The target was the large ribosomal subunit protein bL17, with this sequence: MAKYQKLGRDSSARKALFRAVVTALFDKERIETTEAKAKAVQSIAEEMITLAKRGDLHARRQALAYIYDESVVTKLFNQIAPRYADRNGGYTRVIRTGVRKGDAAPMAILELV

The starting binder was a 75-residue minibinder: DPDVENMEQQLRDAQNRLKRTIKKYAKLIKNAKSKKERKKLIRDGKIDVQIIKRFIKTFKKMLRILIKDAIKRNQ

A model of the two together, with the target as the first chain:
């Protein structure tokens, strides 16, 4: 049973939507979602990698304010960001995978390059 | 559209956080007890404000993407 369908005014769950997708991307490095959401989240995901490349305490505090999951932030700063030390941008890609059956929503994979 | 509404709220929250951060550092700088402490606070404040401003810019970009998608879905 989907919480969002029953809750109506659960603003906490709504506020967490994009945070959860970003967190899952860094944890799993490859996620499937709608194409529109993948393209939108791509923007904040690349900004988070750029932030983590700074590596300082200011950057880490700001990342924790968005992601909430300390283990994922640690992975972002210690494992993910160093992979892109020689690159500026282009850390993710969106791969179209077709349409979702029920509503024909365009679907995509968002993954780390 | 719930994704648009969610992103609008995140943008408002970031804008409010920017205002609070500026006020926080203004008070700390005003009350600094040494020239060295004042210089550090000015530098730290610039860094934090800059990072939050980048988040705001990114949230605006995300909002544009989500609005375009919502309009397309309603046609």

The site was a mostly helical face of bL17. It offered nonpolar surface at Phe18, Ala40, Ile44, Met48, Leu51 and Tyr66, alongside polar and charged residues such as Lys37, Glu47, His58 and Gln62. The binder's first helix passed the target's Phe18 and Tyr66, while its second ran from His58 across Ile44 to Ala40. All the structures here, and every verdict on whether a mutation helped or hurt binding, came from computation rather than measurement. Each design was built on the best one so far, called the working design, and compared with it.

The first design changed the binder's Met62 to Lys and was far less likely to bind, by the model. Met62, on the second helix, had rested against the target's Phe18, Ala40 and Ile44. With lysine there, no reliable binding arrangement emerged. Lysine is long and flexible like methionine, but it ends in a charge, which is probably costly to bury among these nonpolar side chains.

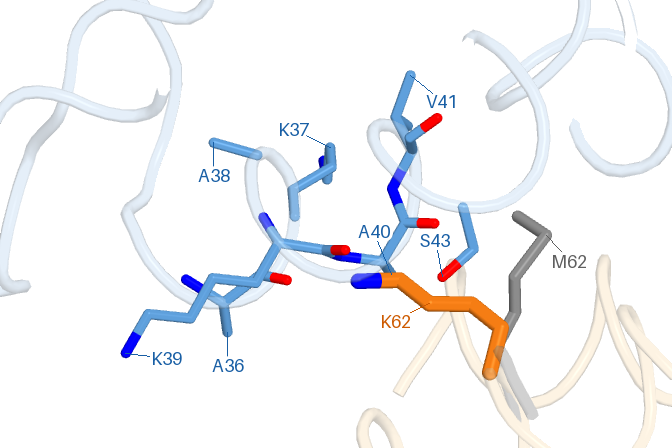
Met62 to Lys, overlaid on the earlier pose near the target's Lys39, Ala40 and Ser43, with the old side chain in gray, the new one in orange and target residues in blue. These views use one predicted model apiece and draw its polar contacts as dashes; a bond that most other predictions lack is treated as absent in the text.

Changing Thr58 to Leu, one turn back along the same helix, also made binding less likely in the model. The threonine had touched the target's Ser43 and Ile44, and leucine kept both while reaching Glu47 as well. Its neighbors shifted, however: the binder's Arg54 stopped packing against Glu47, and Met62 traded Ile44 for Ser43. On the first helix, a hydrogen bond from Asn6 to the target's backbone disappeared, although some new packing formed. The larger side chain may have disturbed the fit more than its added reach was worth.

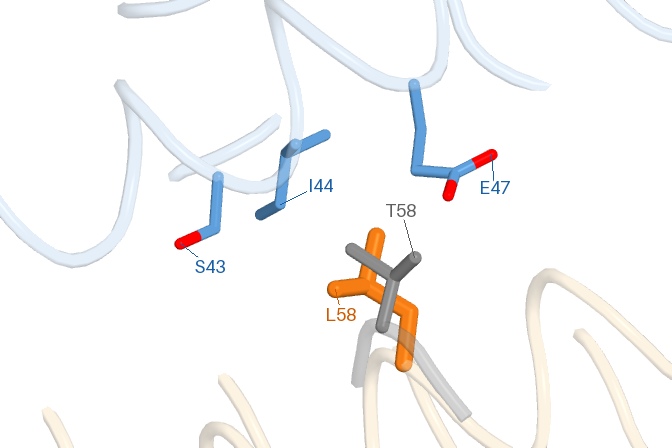
Thr58 to Leu, beside the target's Ser43, Ile44 and Glu47.

With Asp48 changed to Glu, the model rated the binder much less likely to bind. Asp48, on the second helix, had formed a hydrogen bond with the target's His58, and the mutant could not be placed with confidence. Glutamate carries the same charge on a side chain one carbon longer, which suggests that this bond depended on the short reach of aspartate.

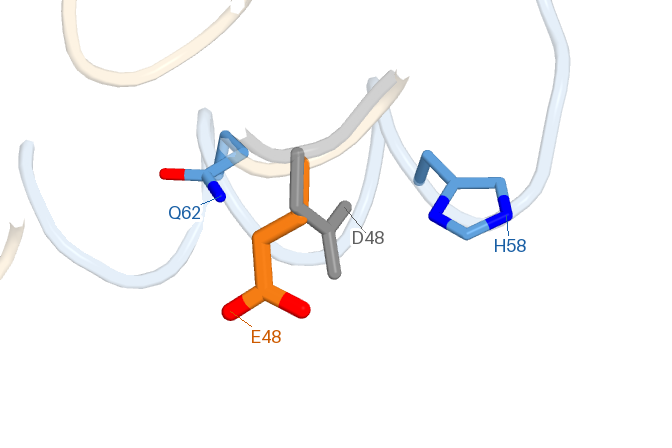
Asp48 to Glu, superimposed on the earlier pose next to the target's His58 and Gln62.

On the first helix, mutating Met7 to Ile sharply lowered the predicted likelihood of binding. Met7 had lain against the target's Phe18, and the isoleucine version found no dependable pose. Both residues are hydrophobic, so shape is the likelier explanation. Methionine can bend around an aromatic ring, whereas isoleucine is shorter and branches close to the backbone.

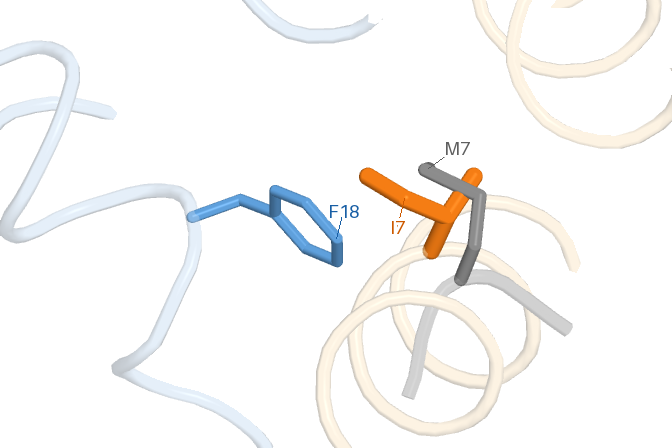
Met7 to Ile, laid over the earlier pose at the target's Phe18.

The next design took the binder's Asp44 to Lys, and by the model it was far less likely to bind. This second-helix aspartate had both packed against the target's His58 and hydrogen-bonded to it. Lysine kept the packing but lost the bond. Merely touching the histidine was apparently not enough, and a positive charge may also have been unwelcome so near the target's Arg54.

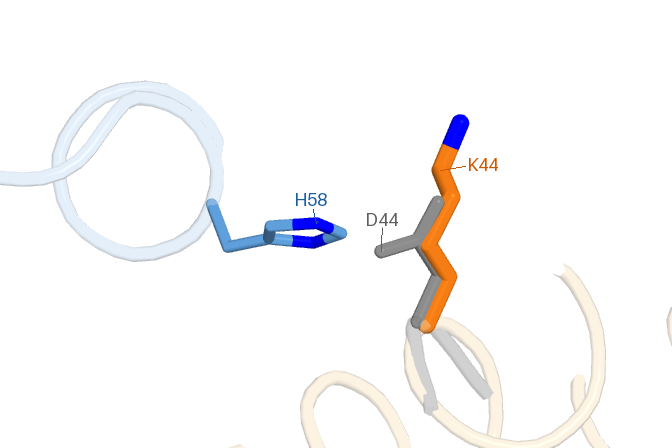
Asp44 to Lys, alongside the target's His58.

Gln10 to Asn and Met62 to Leu were then made together, giving a design that the model found much less likely to bind. Gln10, on the first helix, had hydrogen-bonded to the target's Tyr66, while Met62 had covered the nonpolar patch around Ala40. Each mutation preserved the chemistry of its position but shortened the side chain. No convincing complex was predicted, and this design alone could not show whether one mutation or the pairing was responsible.

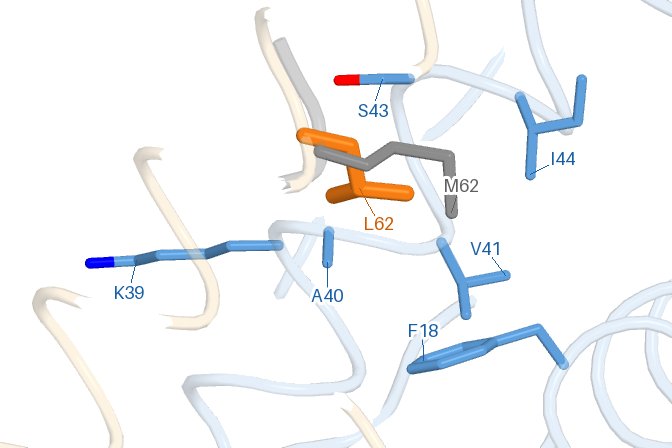
Met62 to Leu, placed on the earlier pose among the target's Phe18, Ala40, Ser43 and Ile44.

Replacing Pro2 with Met, at the start of the first helix, left the binder far less likely to bind in the model's view. Pro2 had made no consistent contact with the target, yet the mutant had no well-defined pose. The contacts did not explain this, though proline often helps start a helix and might have done so here.

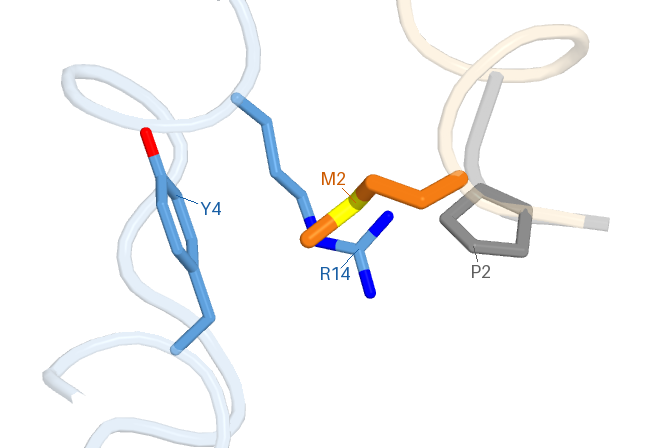
Pro2 to Met, overlaid on the earlier pose near the target's Tyr4 and Arg14.

A design combining Gln9 to Glu with Thr58 to Ser was less likely to bind, according to the model. Position 9, on the first helix, had no lasting contact with the target before or after. Ser58 still touched the target's Ser43 and Ile44 and added a backbone hydrogen bond with Ser43, while the binder's Met62 picked up Val41. These gains did not account for the decline, which could have come from the new negative charge, the loss of threonine's methyl group, or both.

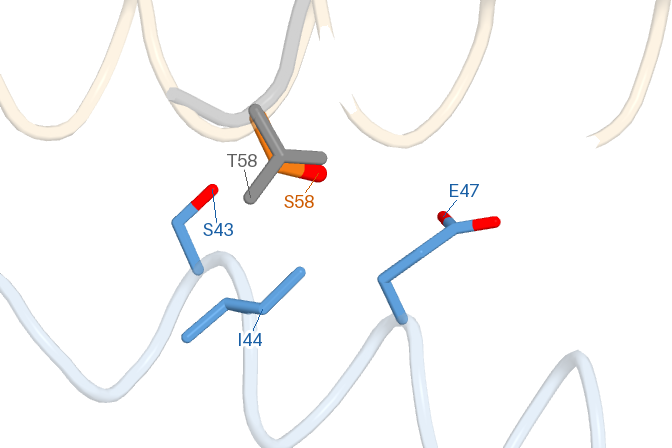
Thr58 to Ser, next to the target's Ser43, Ile44 and Glu47.

When Pro2 to Asp was paired with Arg54 to Asn, the modelled likelihood of binding fell steeply. The binder's Arg54, on the second helix, had lain along the target's Glu47 and formed a salt bridge with it. Asparagine is too short and uncharged to replace that, and no trustworthy pose was found. The missing bridge was a plausible cause, but changing Pro2 had already been damaging on its own, so the blame could not be assigned.

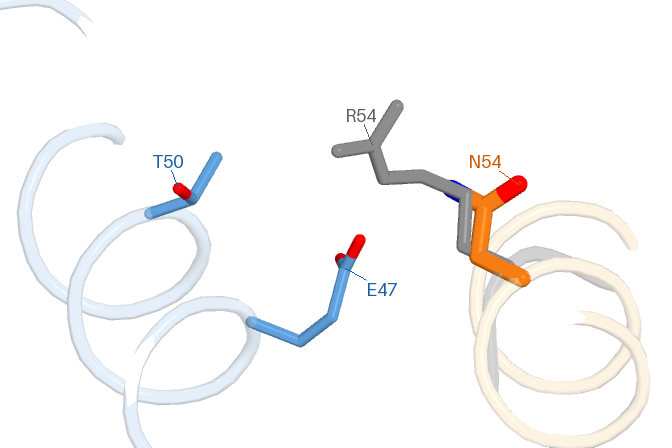
Arg54 to Asn, near the target's Glu47 and Thr50.

Two first-helix mutations, Asn6 to Phe and Gln10 to Met, together made the binder far less likely to bind, by the model. Asn6 had touched the target's Phe18 and hydrogen-bonded to the backbone of its Arg14, and Gln10 had bonded to Tyr66. The model could not settle on a pose for the new design. Both mutations replaced an amide with a nonpolar group, so this stretch of helix may need polar side chains even though it faces aromatic rings.

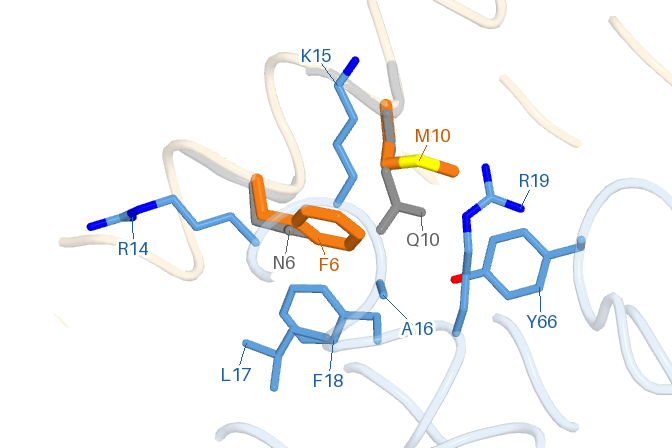
Asn6 to Phe and Gln10 to Met, superimposed on the earlier pose by the target's Arg14, Leu17, Phe18 and Tyr66.

Asp13 to Ser with Ile47 to Val produced a design judged much less likely to bind by the model. On the first helix, Asp13 had lacked a regular partner, while on the second, Ile47 had packed against the target's His58. The binder now adopted a different pose, in which Ser13 hydrogen-bonded to the target's Asp69 and Val47 made no persistent contact. Trimming the isoleucine may have loosened the hold on His58, but either mutation could have prompted the move.

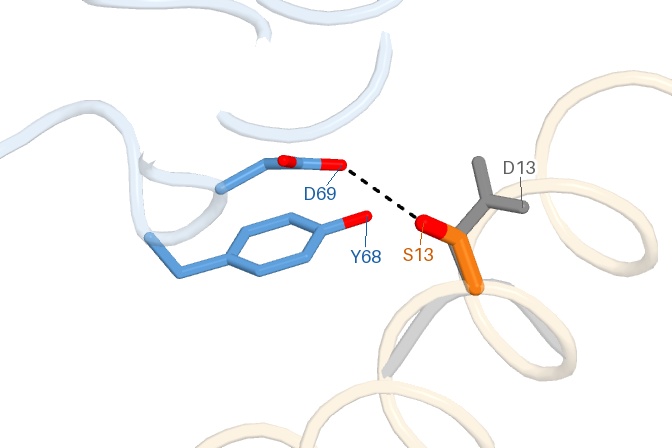
Asp13 to Ser, with the old binder laid onto the new pose near the target's Tyr68 and Asp69.

Next came Asn6 to Asp together with Met62 to Leu, and this design was more likely to bind, by the model. Asp6 kept the contact with the target's Phe18, added one with Leu17, and hydrogen-bonded to the backbone of Phe18 instead of Arg14. A carboxylate is a good acceptor for a backbone NH, and its charge may have suited this basic stretch of the target. Leu62 stayed on Ala40 and Ile44, giving up Phe18 and gaining Ser43.

Other contacts moved too. The binder's Asp13 formed a salt bridge with the target's Arg19, and its Arg17 reached Ala65. Thr58 left Ser43 and Ile44 to hydrogen-bond with Glu47, and the binder's Ile65 lost touch with Lys39. The gain could not be divided between the two mutations, and both were carried forward in the new working design.

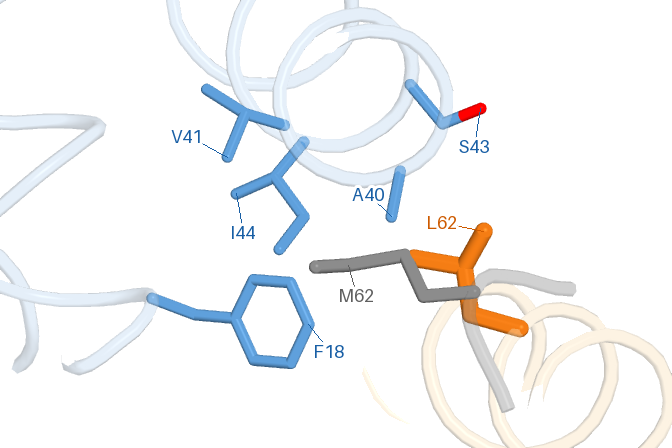
Met62 to Leu, surrounded by the target's Phe18, Ala40, Ser43 and Ile44.

On that background, Gln10 to Asn made the binder more likely to bind again in the model, and it joined the working design. Like the glutamine before it, Asn10 hydrogen-bonded to the target's Tyr66 and packed against it. The unchanged contacts offered no explanation, although a shorter amide has less flexibility to lose on binding. The comparison with the earlier pairing of Asn10 and Leu62 was more telling. That design had fared very poorly and differed from this one only in having Asn6, so in this combination Asp6 made the difference.

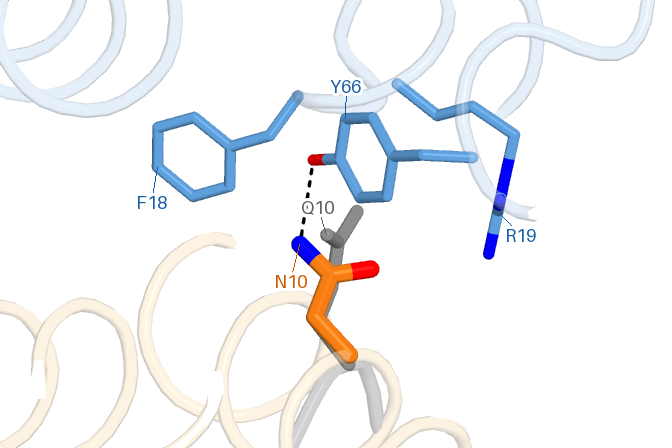
Gln10 to Asn, close to the target's Phe18, Arg19 and Tyr66.

Mutating the binder's Arg54 to Ile made binding far less likely, as modelled. The arginine had still been packing against the target's Glu47 and pairing with its charge, and without it there was no credible pose. Isoleucine offers nonpolar surface but no partner for a carboxylate. Because this mutation stood alone, it made a clearer case for a long, positive side chain here than the earlier asparagine had.

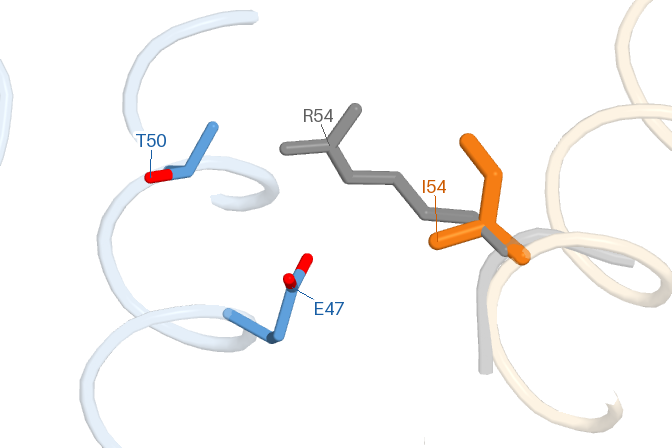
Arg54 to Ile, laid over the earlier pose beside the target's Glu47 and Thr50.

The model also found a design with Asp6 to Ser and Phe55 to Glu much less likely to bind. Asp6 had held the target's Leu17 and Phe18, while Phe55, on the second helix, had rested on Glu47, Met48 and Leu51. The resulting complex was too uncertain to interpret. Putting a negative charge on nonpolar surface beside Glu47 was probably unfavorable, but losing the aspartate could have mattered as well.

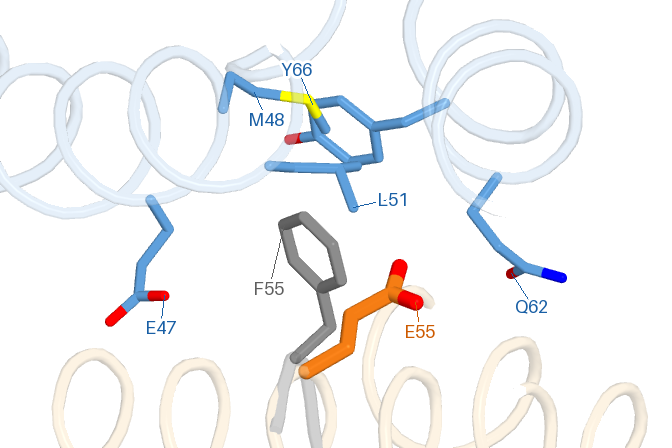
Phe55 to Glu, overlaid on the earlier pose among the target's Glu47, Met48, Leu51 and Tyr66.

With Glu5 to Gln and Phe59 to Met, the binder was far less likely to bind, by the model. Glu5, on the first helix, had no stable contact with the target, whereas Phe59, on the second, had packed against Ile44 and Tyr66. No firm pose was predicted. Methionine may have been a poor substitute for a broad, rigid ring in that space, though the charge removed at position 5 could not be ruled out.

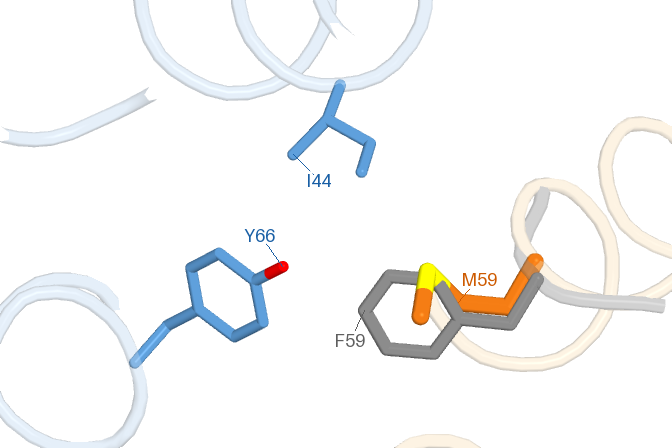
Phe59 to Met, placed on the earlier pose near the target's Ile44 and Tyr66.

The best design overall carried Asn6 to Asp, Gln10 to Asn and Met62 to Leu. By the model, it was far more likely to bind than the starting binder, and its interface was predicted with confidence.

Its sequence was: DPDVEDMEQNLRDAQNRLKRTIKKYAKLIKNAKSKKERKKLIRDGKIDVQIIKRFIKTFKKLLRILIKDAIKRNQ

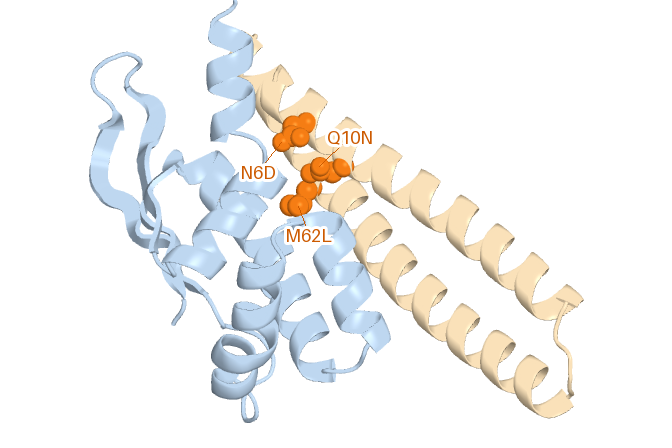
The final complex, with the target in pale blue, the binder in pale orange and the side chains that differ from the start as orange spheres.

For this face of bL17, the predictions favored a nonpolar center flanked by precisely sized polar residues. In the center, the best design kept Phe55 on the target's Met48 and Leu51, and Phe59 on Ile44 and Tyr66, although neither ring was tested alone. Binder position 62 suited an uncharged, hydrophobic side chain over Ala40 and Ile44, with leucine favored in the company of Asp6. Around the center, the predictions preferred Asp44 and Asp48 bonding to the target's His58, with Ile47 packed alongside, and Arg54 and the small, polar Thr58 facing its Glu47. On the first helix, they favored Asp6 at the backbone of the target's Phe18, flexible Met7 against that residue's ring and, once Asp6 and Leu62 were present, Asn10 at Tyr66.

They argued against a charge in the nonpolar patch, a bulky residue at position 58, and the removal of the charges that faced His58 and Glu47. Even mild swaps such as Asp48 to Glu and Met7 to Ile were heavily disfavored, as was replacing Pro2, which had no steady hold on the target at all.